Engineer: The target is a PIN domain-containing protein from Geminicoccus: MIGVDTNILVYAARRADDPRHFRAAAIIEILLTEQRLFLPLQTLAELHHVLRRKAGMAPQELAGRIGTYLELATVEPYRPDDLARAMEAVARHRLSLWDALIWAVCDRMGVPVLLSEDLQDGRTLGRVMFVDPFGDRMVRFLTI

The starting nanobody, numbered sequentially rather than by an antibody scheme, is: EVQLVESGGGLVQAGGSLRLSCVASGIDLEEHLMAWYRQPPGNERDWVATIIGERLTYADSVKGRFTVSRDNAKNTLYLQMNSLEPEDTATYYCWDFNDDIWGQGTLVTVSS

Where do they meet?

Analyst: On a mostly helical patch of the target, running from F22 to E34 and from M138 to I144. The binder's framework gathers around target F22 and R15, CDR3 lies against R23, A26 and I27, and CDR2 reaches E34 and the target's C-terminus. Every structure and effect on binding here is a computed prediction, not a measurement.

Engineer: What does F97Y do in CDR3?

Analyst: Computed binding stays about level, so the starting design remains the running best. Tyrosine keeps target R23 and A26, adds V139 and hydrogen-bonds to the P133 backbone, but gives up I27, M138, L142 and a backbone hydrogen bond to R23. The gains may simply offset the losses.

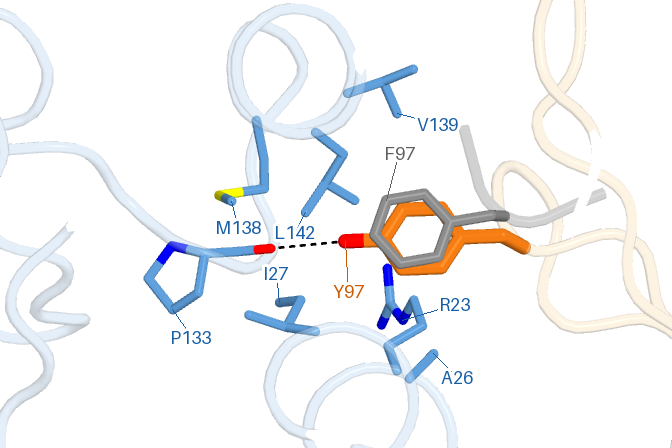
F97Y near target R23, A26 and P133, with the old side chain gray, the new one orange and target residues blue. Each close-up shows one of several predicted models, with close polar atoms joined by dashes; the text follows the consensus of the predictions, so the two can differ.

Engineer: And L33Y, in CDR1?

Analyst: The predicted effect is neutral. Leucine only grazes target I30, V139 and L142, whereas tyrosine rests on A26 and I30 and hydrogen-bonds to E29. However, the binder shifts, and its I52 leaves target L142 and T143.

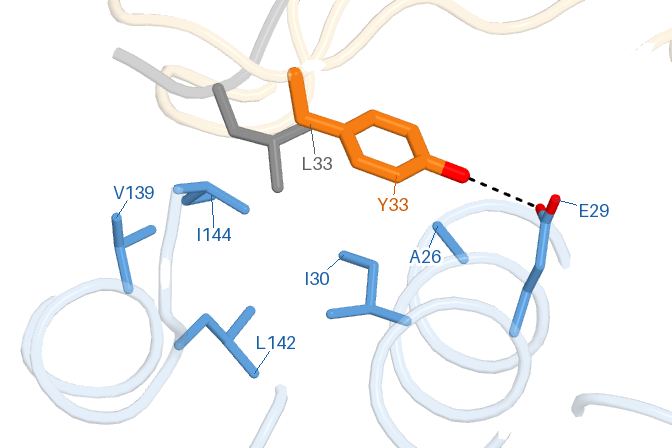
L33Y with target A26, E29 and I30.

Engineer: What about L33R?

Analyst: Again, computed binding hardly moves. Arginine lies against target I30, and the binder settles differently, making new contacts elsewhere but breaking the salt bridge between its R55 and target E34. Leucine stays.

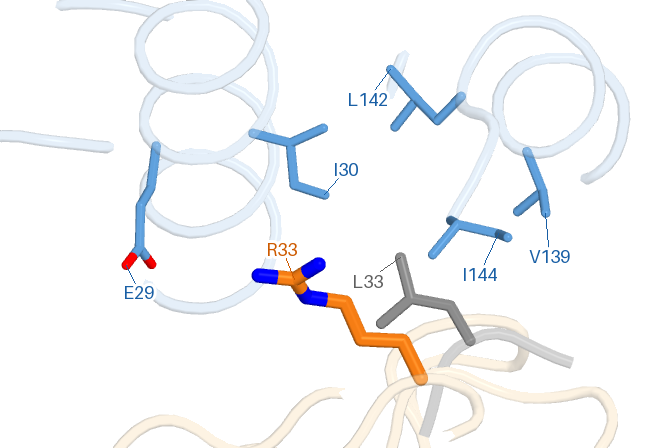
L33R with target E29, I30 and L142.

Engineer: How does D100F fare in CDR3?

Analyst: Computed binding goes down sharply. Aspartate only brushes target P19, yet with phenylalanine no reliable pose emerges. The contacts don't explain this, though an acid may suit the neighborhood of target R23.

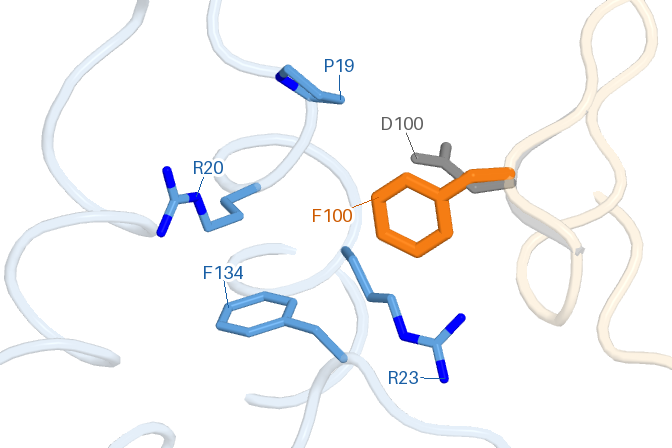
D100F, laid onto the earlier pose, with target P19, R20 and R23.

Engineer: What about R55F/F97L, spanning CDR2 and CDR3?

Analyst: The predicted effect is strongly negative, and the binder's placement becomes uncertain. The variant removes both the arginine that pairs with target E34 and the ring that sits against A26 and I27, so neither substitution can be singled out.

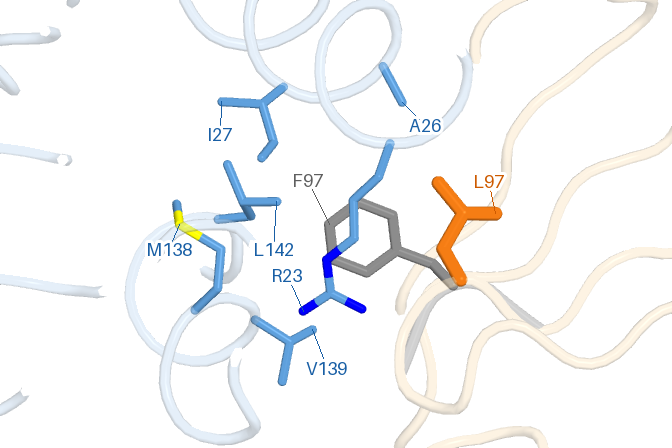
F97L, laid onto the earlier pose, with target A26, I27 and L142.

Engineer: And R55W alone?

Analyst: Down goes computed binding, by a wide margin, with no dependable pose. Besides pairing with target E34, arginine hydrogen-bonds to the L142 backbone. Tryptophan lacks its charge and flexible reach, which probably matter despite the like charge of target R36 nearby.

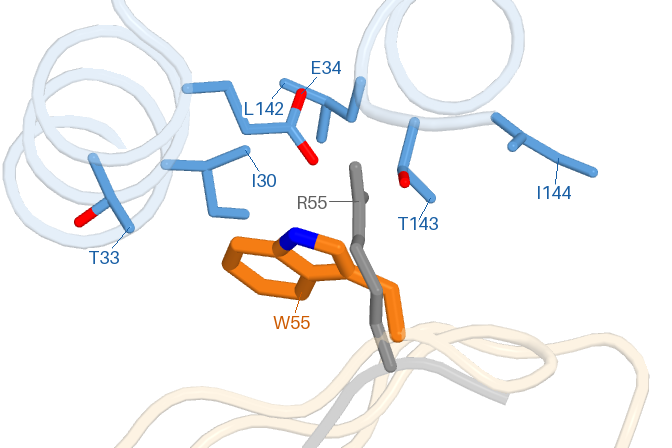
R55W with target E34, L142 and I144.

Engineer: What happens with T50Y in CDR2?

Analyst: The predicted effect is strongly positive, and this variant becomes the running best. Threonine has no consistent contact, while tyrosine lies across target A26, E29 and I30. The ring seems to cover helix surface that the short side chain cannot reach.

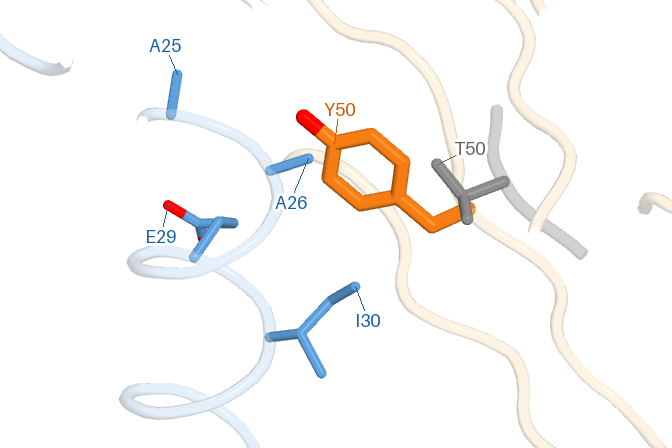
T50Y with target A26, E29 and I30.

Engineer: From there, Y50W/R55F?

Analyst: Computed binding goes down steeply. Tryptophan touches the same target residues as tyrosine, but phenylalanine keeps only a contact with I144, without the E34 salt bridge or the hydrogen bonds to the backbone of L142, T143 and I144. That points toward position 55, although Y50W is not tested alone.

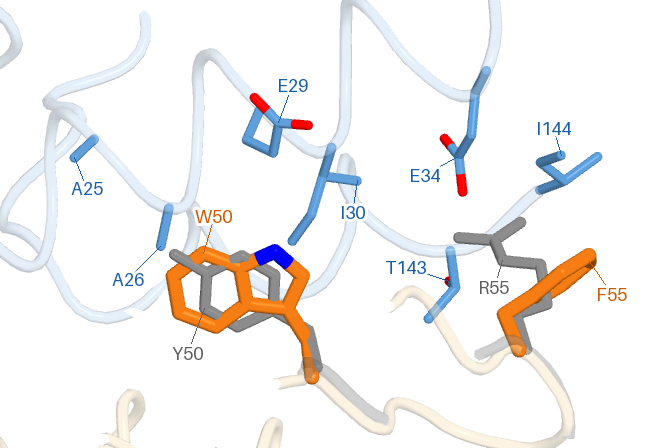
Y50W/R55F with target A26, I30, E34 and I144.

Engineer: What does Y50V give?

Analyst: A large negative effect is predicted. Valine touches target I30 but misses A26 and E29. Like threonine, it is probably too short.

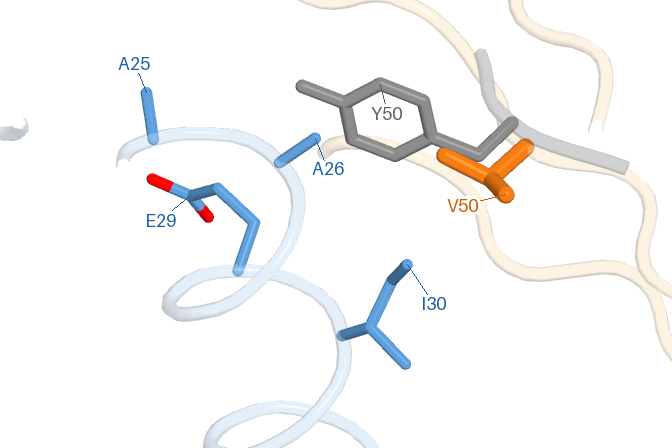
Y50V with target A26, E29 and I30.

Engineer: And L33K?

Analyst: Computed binding goes far down. Leucine now sits against target I30 and L142. Lysine leaves I30, touches L142 and T143, and hydrogen-bonds to the V139 backbone as the binder shifts. A charge may be costly in this nonpolar spot with Y50 present, but arginine is tolerated in the starting design, so charge alone is an incomplete explanation.

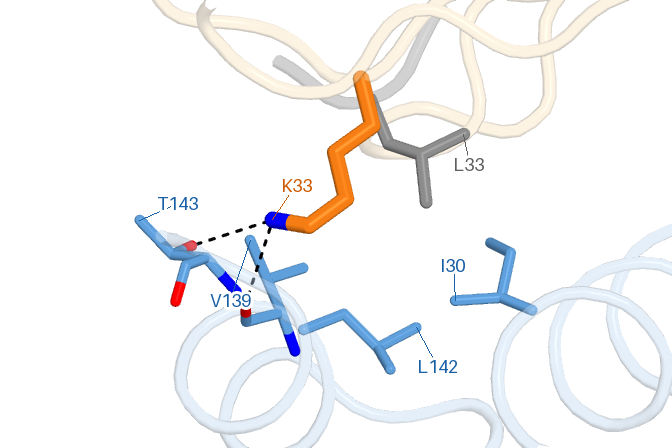
L33K with target I30, V139, L142 and T143.

Engineer: How about Y50M?

Analyst: The predicted effect is negative, though less so than with valine. Methionine reaches target A26, E29 and I30, just as tyrosine does. Length apparently helps, but a flat, rigid ring may fit the helix better than a flexible chain.

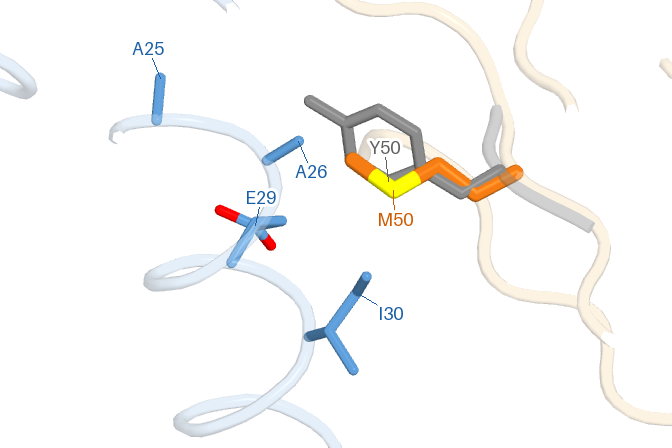
Y50M with target A26, E29 and I30.

Engineer: What about F97H/D100E?

Analyst: Computed binding goes down heavily, and no trustworthy pose remains. Histidine puts a smaller, polar ring where phenylalanine meets target I27, V139 and L142, while glutamate lengthens the acid beside P19. Either substitution could be responsible.

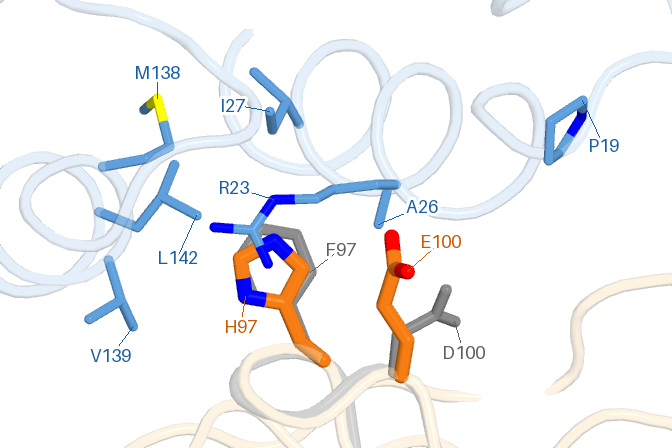
F97H/D100E, laid onto the earlier pose, with target P19, I27 and L142.

Engineer: And N98M, in CDR3?

Analyst: It has a negative predicted effect. Methionine touches target V139, as asparagine does. Next door, binder F97 loses its contact with target L142 and its backbone hydrogen bond to R23, while binder I52 gains V139.

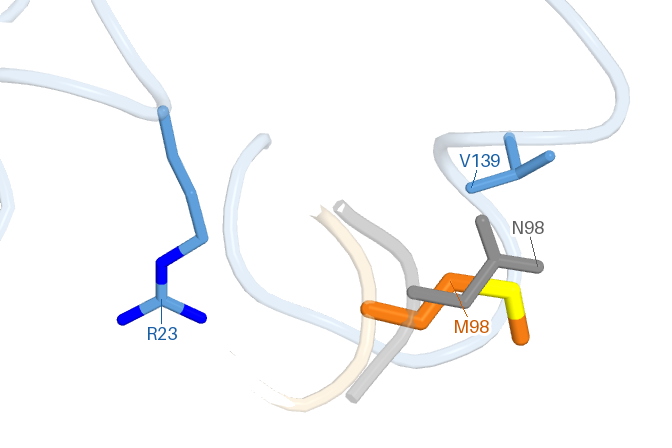
N98M with target R23 and V139.

Engineer: What does F97T do?

Analyst: Computed binding goes down markedly, leaving the pose unresolved. Small, polar threonine presumably cannot span the target surface from R23 to L142. Since tyrosine is tolerated in the starting design, a large ring seems to be what counts.

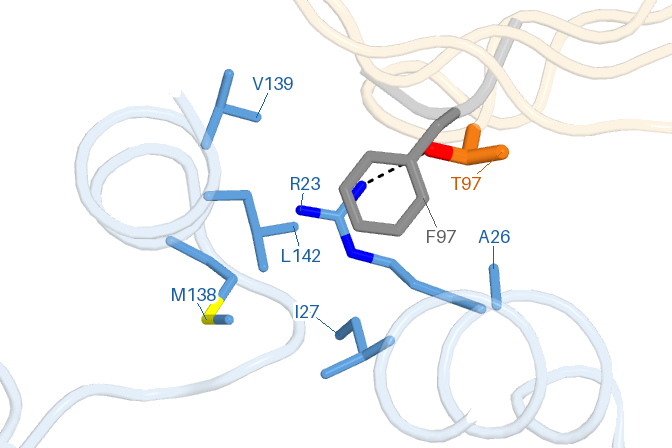
F97T with target R23, A26, I27 and L142.

Engineer: How does L33M/Y50V come out?

Analyst: Strongly negative in the prediction, with no convincing placement. Both original side chains rest on target I30. Y50V is already very costly alone, so this says little about methionine, except that it offers no rescue.

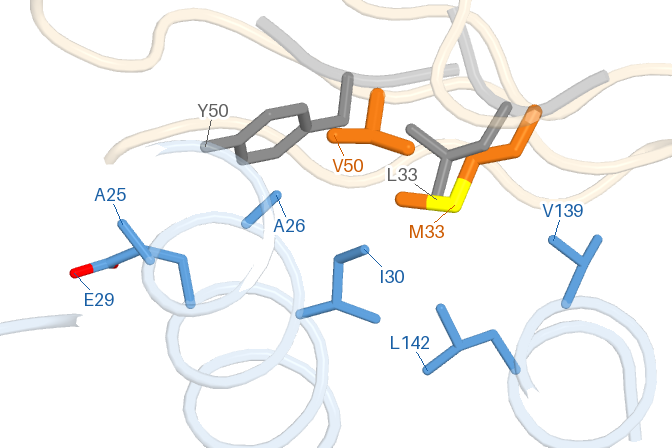
L33M/Y50V with target A26, I30 and L142.

Engineer: What about N98Q?

Analyst: Computed binding goes up, making this the running best. Glutamine still touches target V139. Binder R45 leaves target F22, and binder F97 loses the same contacts as with N98M, so those losses cannot explain the opposite outcomes. A longer side chain that keeps its amide may suit this spot, but the contacts don't show why.

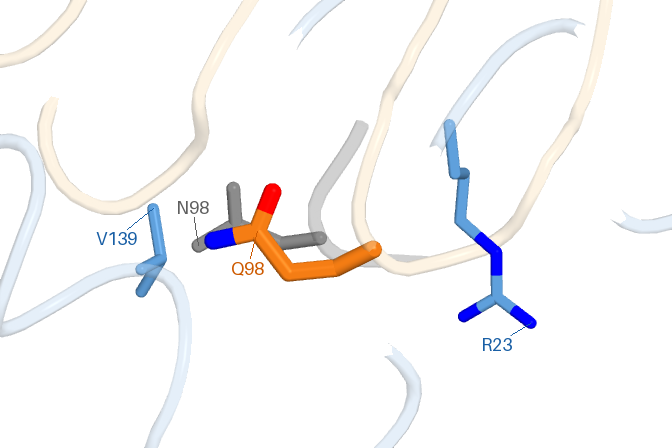
N98Q with target R23 and V139.

Engineer: And D28I/T57L, in CDR1 and CDR2?

Analyst: The predicted effect is positive, and both substitutions carry forward. Binder position 28 has no lasting contact before or after. At 57, threonine touches target T33, and leucine extends to I30 as well. Binder I52 also gains target I30, and binder R45 returns to F22. Fuller nonpolar cover of I30 is a plausible cause, but neither substitution is tested alone.

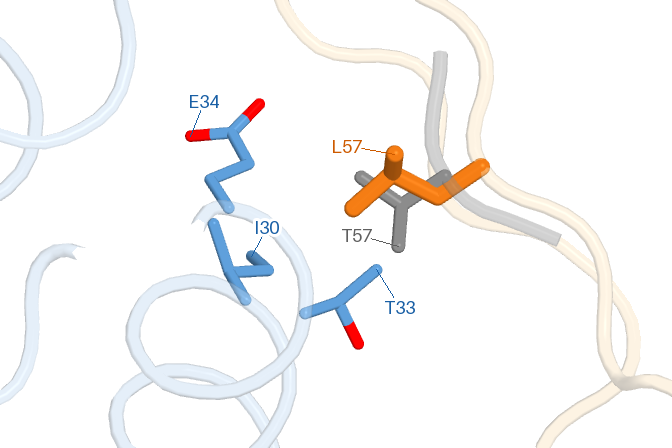
T57L with target I30, T33 and E34.

Engineer: Which design comes out best overall?

Analyst: The one carrying D28I/T50Y/T57L/N98Q. Its computed binding is far above that of the start, and its interface is predicted with confidence.

Its sequence is: EVQLVESGGGLVQAGGSLRLSCVASGIILEEHLMAWYRQPPGNERDWVAYIIGERLLYADSVKGRFTVSRDNAKNTLYLQMNSLEPEDTATYYCWDFQDDIWGQGTLVTVSS

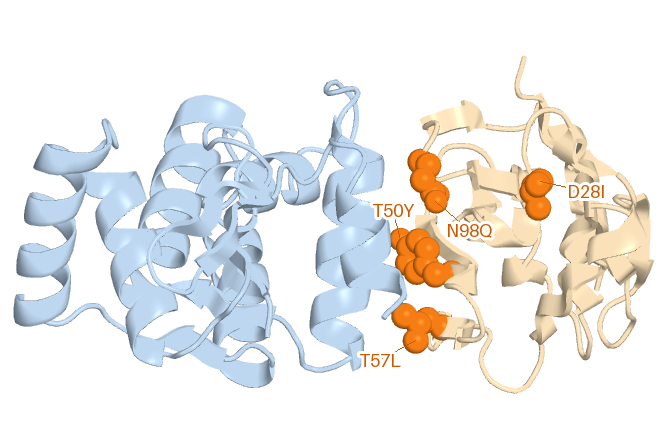
The final complex, with the target pale blue, the binder pale orange and the side chains that differ from the start as orange spheres.

Engineer: So what does this target want from a binder?

Analyst: The predictions favor broad nonpolar cover of its helices, with polar anchors at the edges. That means tyrosine at binder position 50 over target A26, E29 and I30, and a large aromatic ring at 97 against R23 and A26. Binder L33, I52 and L57 surround target I30. Arginine at 55 ties down target E34 and the C-terminal backbone, and glutamine is preferred at 98, beside V139.

Binder Y37, R45, W95 and W102 enclose target F22, and binder E44 pairs with R15, though none of these is varied. The predictions argue against short side chains at 50, threonine at 97, aromatics in place of R55 or D100, methionine at 98, and lysine at 33 alongside Y50.